Engineer: The target is a DUF6957 domain-containing protein: MASVQEPDFMKGPRTPLEGLTGTSEARALAVERFPKKPYCLVRDWTIFRIEVTRDELFKCHAAGQLPMILFAHNVAEDSQGRFERGDWARSSMCTGFHDGVAFETRNTVYVLIGPGHEQLASLKDVFSLF

The starting nanobody, numbered sequentially along its chain, is: DVQLVESGGGLVQPGGSLRLSCAASGFTLDDYTFGWFRQAPGKEREFIGAIEWEYGIPYYAVSEKGRFTISRDNSKNTLYLQMNSLRPEDTAVYYCAAVDSELRRGDIRGYDYWGQGTLVTVSS

Co-folded model of the target and the binder:
Amino acid sequence: MASVQEPDFMKGPRTPLEGLTGTSEARALAVERFPKKPYCLVRDWTIFRIEVTRDELFKCHAAGQLPMILFAHNVAEDSQGRFERGDWARSSMCTGFHDGVAFETRNTVYVLIGPGHEQLASLKDVFSLF
Amino acid sequence: DVQLVESGGGLVQPGGSLRLSCAASGFTLDDYTFGWFRQAPGKEREFIGAIEWEYGIPYYAVSEKGRFTISRDNSKNTLYLQMNSLRPEDTAVYYCAAVDSELRRGDIRGYDYWGQGTLVTVSS
Repeated sequence: MASVQEPDFMKGPRTPLEGLTGTSEARALAVERFPKKPYCLVRDWTIFRIEVTRDELFKCHAAGQLPMILFAHNVAEDSQGRFERGDWARSSMCTGFHDGVAFETRNTVYVLIGPGHEQLASLKDVFSLF
Repeated sequence: DVQLVESGGGLVQPGGSLRLSCAASGFTLDDYTFGWFRQAPGKEREFIGAIEWEYGIPYYAVSEKGRFTISRDNSKNTLYLQMNSLRPEDTAVYYCAAVDSELRRGDIRGYDYWGQGTLVTVSS
């Protein structure tokens, strides 16, 4: 599948962020810090900070999660072959965001390469991405 | 080990309603997105919509006109397809399917687990 067409909600305000320099550095971080967990190295990424009510935030934290979902236009490498190179990926809810470059979910650590962004979004809008 | 079982299909009159069920067993449900599909005889399988289990948020195929509603019941490990205002062209075998939410690729191509199907016939 080619890149996902950018919907209107993604064109809103966003804050630039920076990941690691390249694939080798990202892979080393994943293997050394998360040796028993599948990893996915990604480029052209956005961290969606999910708009939540106070009650939703409490439930999120009680589940060991942060209200954040990662979207990447470009998978550079996946440790388990779940993605082909160049595929897009959308994560599940974040369980840890380490050093600004390692986005952890229940089942995967996504390591961020190169420039990216963060922005606000609703959960409904983010889940509408195919 | 994992299993999806559809039920609730049958014969219904045009304009009628029907609720299909899909019982899921063996899954860590919060890791999965569950979809509904249908296939009329001689046609390709068609995506209807899906639901992200953990959050209970459904979404539907662009062609869907709002006659169908997807939901789930955590206490019964079951997802539902509520179909209203049924028409003869809705006659098909209906399937539920599952895919790891992080691996979802839109419609049919990405779903790894499938039920056996349940037949819905809308008689004119």

Analyst: All structures and binding outcomes here are computed rather than measured.

Engineer: What does E102->S do in the binder's CDR3?

Analyst: It is predicted to diminish binding. The glutamate hydrogen-bonds to target S92, in a loop, and to the strand residues T105, T108 and Y110. Serine is left with only a backbone hydrogen bond to Y110, so it probably cannot replace a carboxylate among these hydroxyl groups. The starting design remains the incumbent.

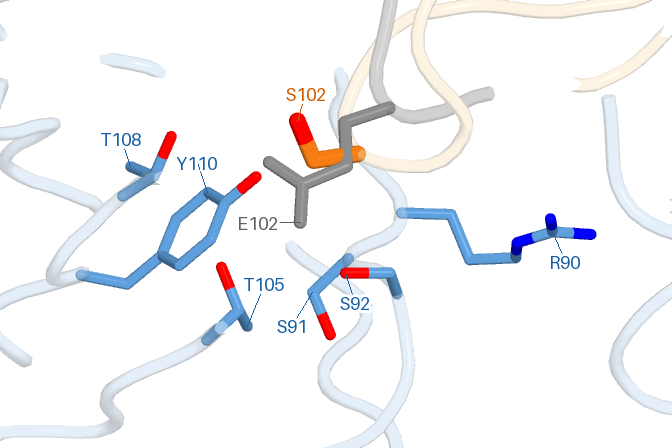
E102->S, with the old side chain gray, the new one orange, and target residues including S92, T105, T108 and Y110 blue. Only one of the repeated predictions is pictured each time, with dashes for its possible hydrogen bonds; the text goes by what most predictions agree on, which may be fewer bonds.

Engineer: How about E102->L together with L103->D next door?

Analyst: That variant underperforms in silico. It cannot be placed reliably on the target, so its contacts are unknown. Leucine cannot supply the glutamate's side-chain hydrogen bonds, and aspartate seems ill suited to replace L103 against target R82 and F83. Either replacement could be responsible.

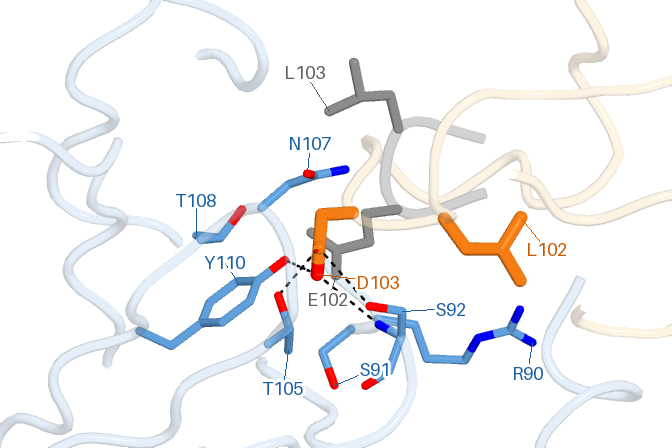
E102->L and L103->D, with target R90, S92, T105 and Y110.

Engineer: And Y59->M, in CDR2?

Analyst: Predicted affinity increases, and this variant becomes the incumbent. Both side chains rest against target F130, but flexible methionine may fit the ring more comfortably. Binder R104 also gains a salt bridge to target D87 and packing on W88, while binder E102 loses some contacts, so the benefit may not be purely local.

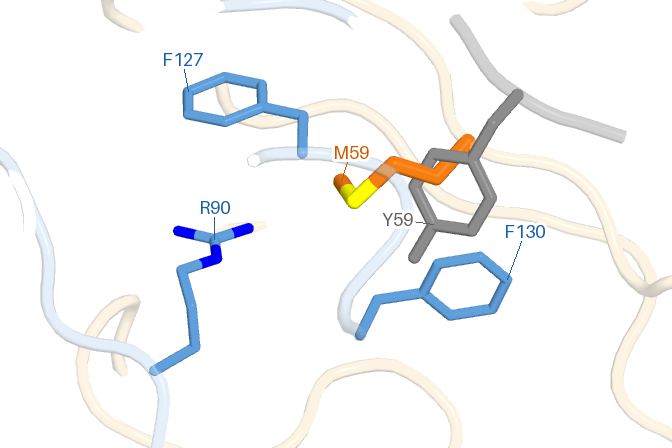
Y59->M beside target R90, F127 and F130.

Engineer: With M59 in place, what comes of R104->S in CDR3?

Analyst: A predicted loss. Arginine pairs with target D87 and lies against W88, whereas serine only grazes W88. Giving up both charge and reach is the likely cost, and R104 stays.

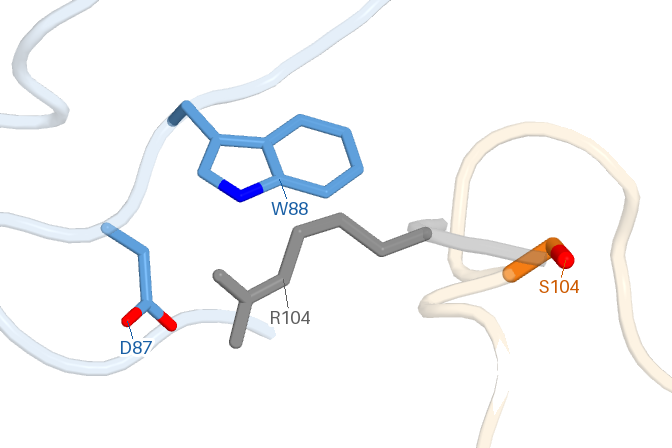
R104->S near target D87 and W88.

Engineer: How does E102->D fare?

Analyst: It brings a large predicted gain and is carried forward. Aspartate keeps the hydrogen bonds to target S92, T105 and Y110 and adds one to T108, which the glutamate lacked once M59 was present. Binder D100 also takes over from D31 in bonding to target N107. The shorter side chain may seat the same charge with less strain.

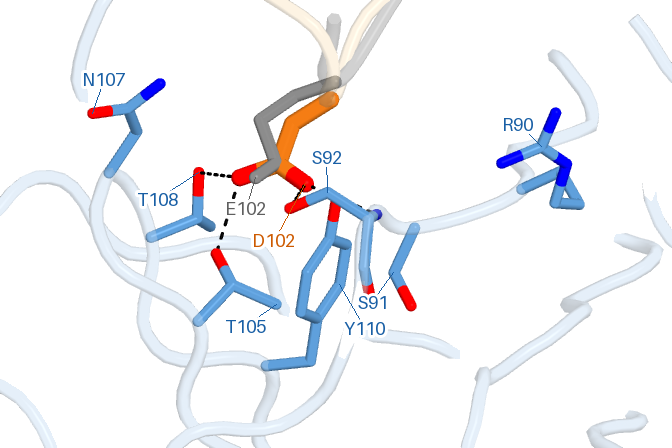
E102->D among target S92, T105, N107, T108 and Y110.

Engineer: What about D102->Q at the same position?

Analyst: Predicted affinity decreases sharply, and no dependable pose emerges. Glutamine is longer than aspartate and has a neutral amide. The hydroxyls of target S92, T105, T108 and Y110 presumably prefer a compact, charged acceptor, which would fit the serine and glutamate results too.

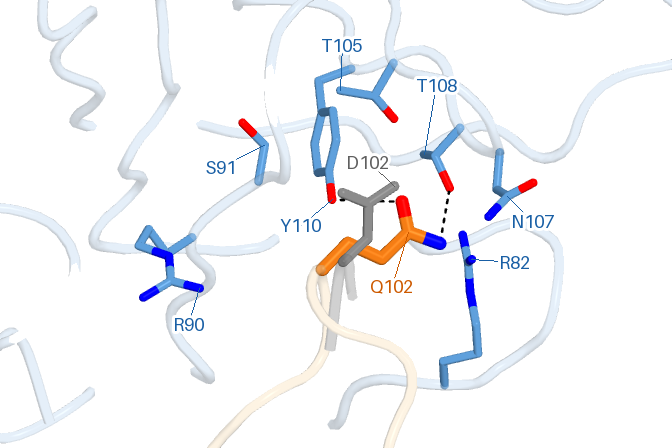
D102->Q with target R90, T105, T108 and Y110.

Engineer: Suppose D30->N in CDR1 is combined with E52->D in CDR2?

Analyst: The pair is predicted to boost binding, and both replacements join the incumbent. Binder residue 30 only brushes target R106 in either form. At position 52, aspartate still lies against target F127 but gives up the glutamate's salt bridge to R90. These contacts do not explain the gain, and neither replacement can be credited alone.

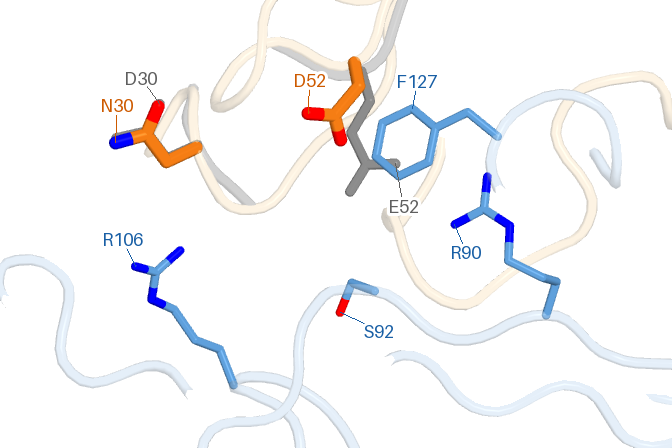
E52->D and D30->N, with target R90, S92, R106 and F127.

Engineer: What happens with D52->P plus R105->K in CDR3?

Analyst: That variant underperforms badly in silico, and the binder shifts on the target. Proline still meets target F127. Lysine gives up the arginine's contacts with target R90 and F130, making backbone hydrogen bonds with W88 instead. Proline may distort CDR2, or lysine may lack arginine's broad packing surface, but the two effects cannot be separated.

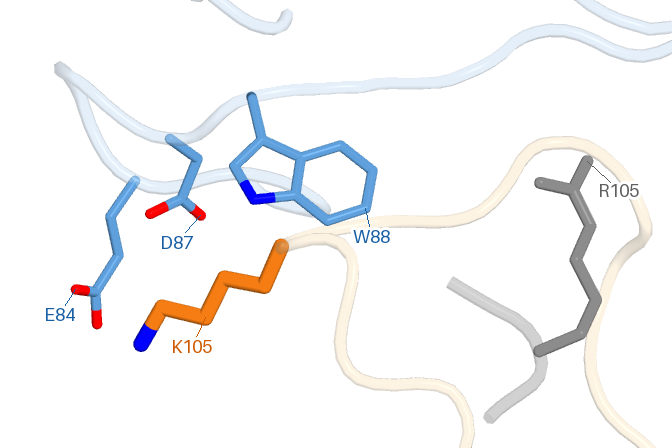
R105->K near target E84, D87 and W88, with the old binder superimposed on the new pose.

Engineer: And E54->Y, in CDR2?

Analyst: It is predicted to diminish binding. Glutamate hydrogen-bonds to target Q65 and forms a salt bridge with R106. Tyrosine exchanges these for contacts with target K59 and A63, while binder D102 loses its hold on target Y110. The new packing apparently does not repay the lost polar interactions.

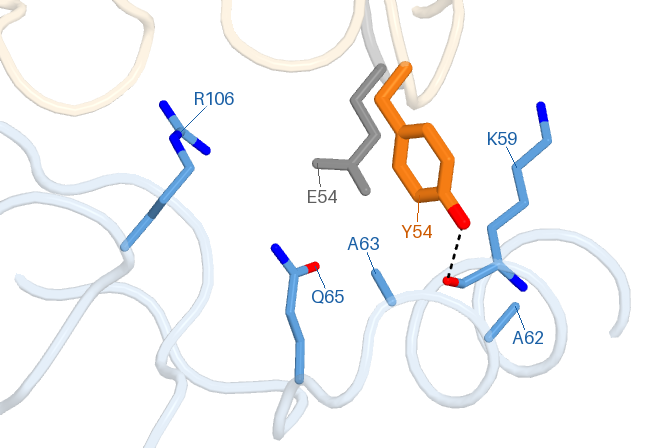
E54->Y amid target K59, A63, Q65 and R106.

Engineer: What does S101->F do in CDR3?

Analyst: The result is a large predicted loss. Serine makes only glancing contact with target R90, S91, S92 and N107, and the phenylalanine variant has no trustworthy placement. A plausible reading is that there is too little room beside these loops for a ring. Light contact does not necessarily mean free space.

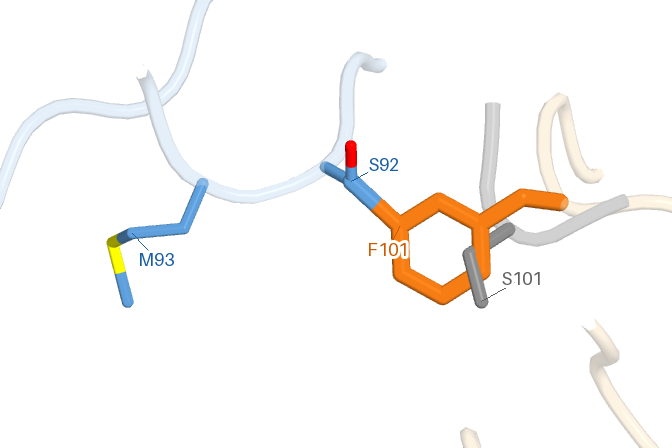
S101->F with target S92 and M93.

Engineer: How does D31->Q in CDR1 compare?

Analyst: Predicted affinity is essentially unchanged, so the incumbent keeps D31. Aspartate hardly reaches target R106 and N107, whereas glutamine packs against both and hydrogen-bonds to N107. However, binder Y55 loses contact with target F127, and binder D102 loses its bond to target Y110, so the changes may cancel.

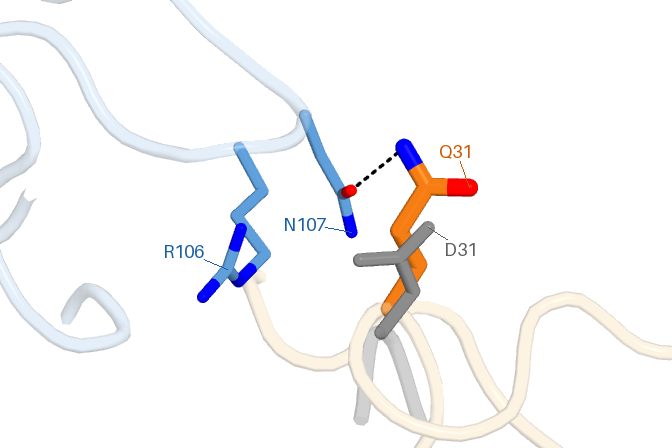
D31->Q beside target R106 and N107.

Engineer: What if M59->Y restores the starting residue there?

Analyst: Predicted affinity decreases, in agreement with the earlier comparison at this position. Tyrosine touches both target F127 and F130, while methionine touches only F130. The extra contact does not account for the result, though the quality of the fit against F130 might.

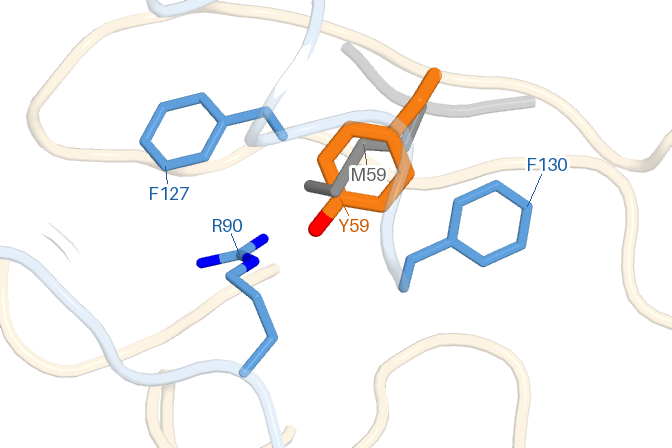
M59->Y near target R90, F127 and F130.

Engineer: And D52->Y, also in CDR2?

Analyst: It is predicted to diminish binding greatly. Tyrosine retains the contact with target F127, reaches S92 and hydrogen-bonds to the M93 backbone. Yet binder Y55 comes away from F127, and binder R104 stops packing against target D87 and W88. The bulky ring may be displacing other parts of the interface.

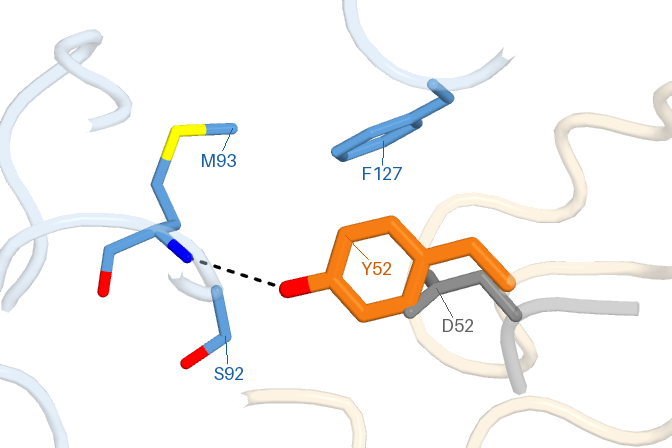
D52->Y among target S92, M93 and F127.

Engineer: What about Y55->T in the same loop?

Analyst: That gives a steep predicted loss, with no reliable bound arrangement. Tyrosine hydrogen-bonds to target Q65 while its ring lies against M93 and the helical residues L123 and F127. Threonine also has a hydroxyl but is probably too short to do both jobs.

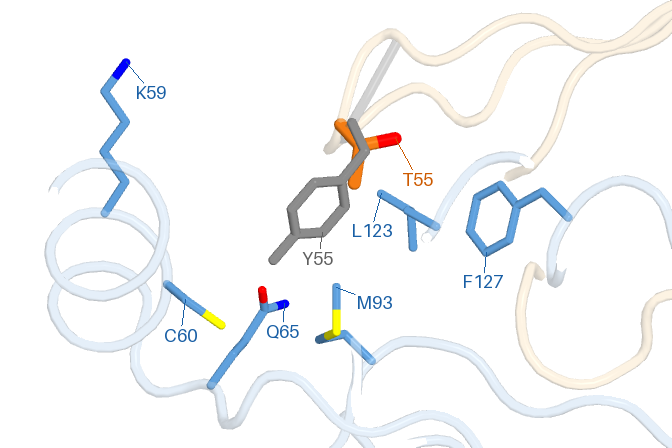
Y55->T with target Q65, M93, L123 and F127.

Engineer: How does L103->I in CDR3 turn out?

Analyst: It underperforms the incumbent in silico. Both isomers sit against target R82 and F83, so the local contacts offer little explanation. Branching nearer the backbone may alter how the loop sits, and binder Y55 again loses contact with target F127.

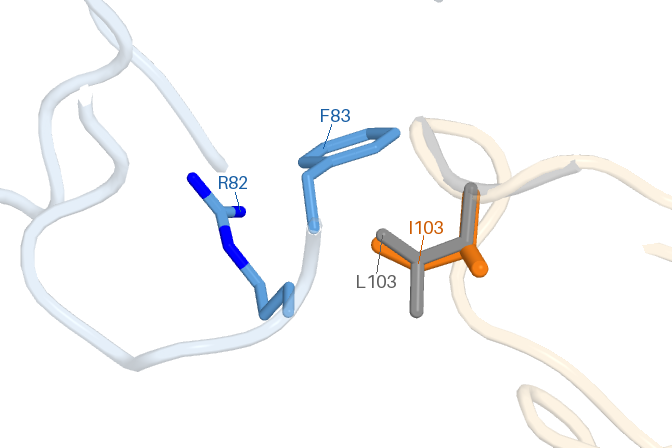
L103->I beside target R82 and F83.

Engineer: What does R104->S do now that N30, D52 and D102 are present?

Analyst: Predicted affinity decreases here too. Serine hydrogen-bonds to target R90 but gives up the salt bridge to D87 and the packing against D87 and W88. Binder R105 picks up a salt bridge to D87, which apparently does not compensate.

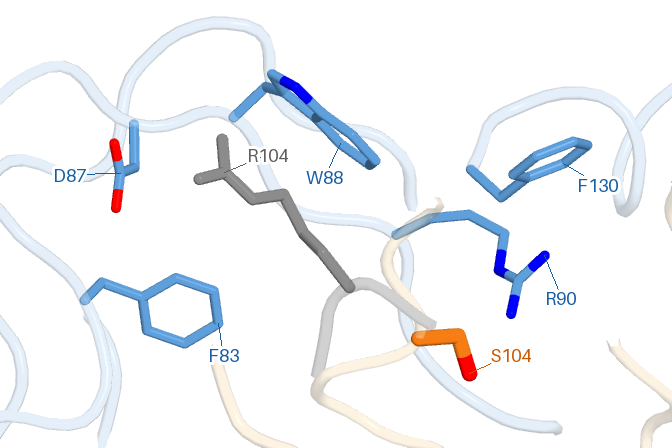
R104->S with target F83, D87, W88, R90 and F130.

Engineer: Which variant ranks best overall?

Analyst: The incumbent carrying D30->N, E52->D, Y59->M and E102->D. It far outperforms the starting design in silico, and its interface is modelled with confidence. Its sequence is: DVQLVESGGGLVQPGGSLRLSCAASGFTLNDYTFGWFRQAPGKEREFIGAIDWEYGIPMYAVSEKGRFTISRDNSKNTLYLQMNSLRPEDTAVYYCAAVDSDLRRGDIRGYDYWGQGTLVTVSS

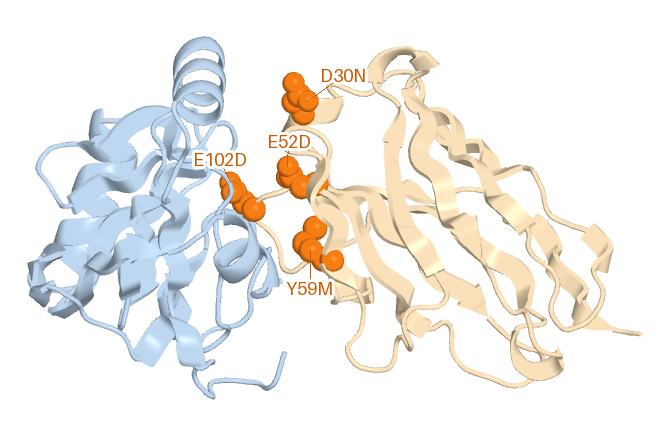
The whole final complex, with the target pale blue, the binder pale orange and the side chains that differ from the start as orange spheres.

Engineer: So what does this target want from a binder?

Analyst: In CDR3, the predictions favor a short carboxylate at 102, facing the hydroxyls of target S92, T105, T108 and Y110. Around it they prefer a small serine at 101, leucine at 103 against target R82 and F83, and arginine at 104 to reach target D87 and W88.

In CDR2, they favor covering the target's hydrophobic surface, with tyrosine at 55 on M93, L123 and F127, and methionine at 59 on F130. Binder I57 and framework F47 also lie on that surface, though no variant tests them. Glutamate at 54 suits target Q65 and R106. Aspartate at 52 is preferred to tyrosine, but its advantage over glutamate is seen only alongside N30.

The predictions argue against aromatic bulk at binder positions 52 and 101, removing the charge at 54, 102 or 104, and shrinking Y55. Added contacts are a poor guide on their own, since several variants gain them without any rise in predicted affinity.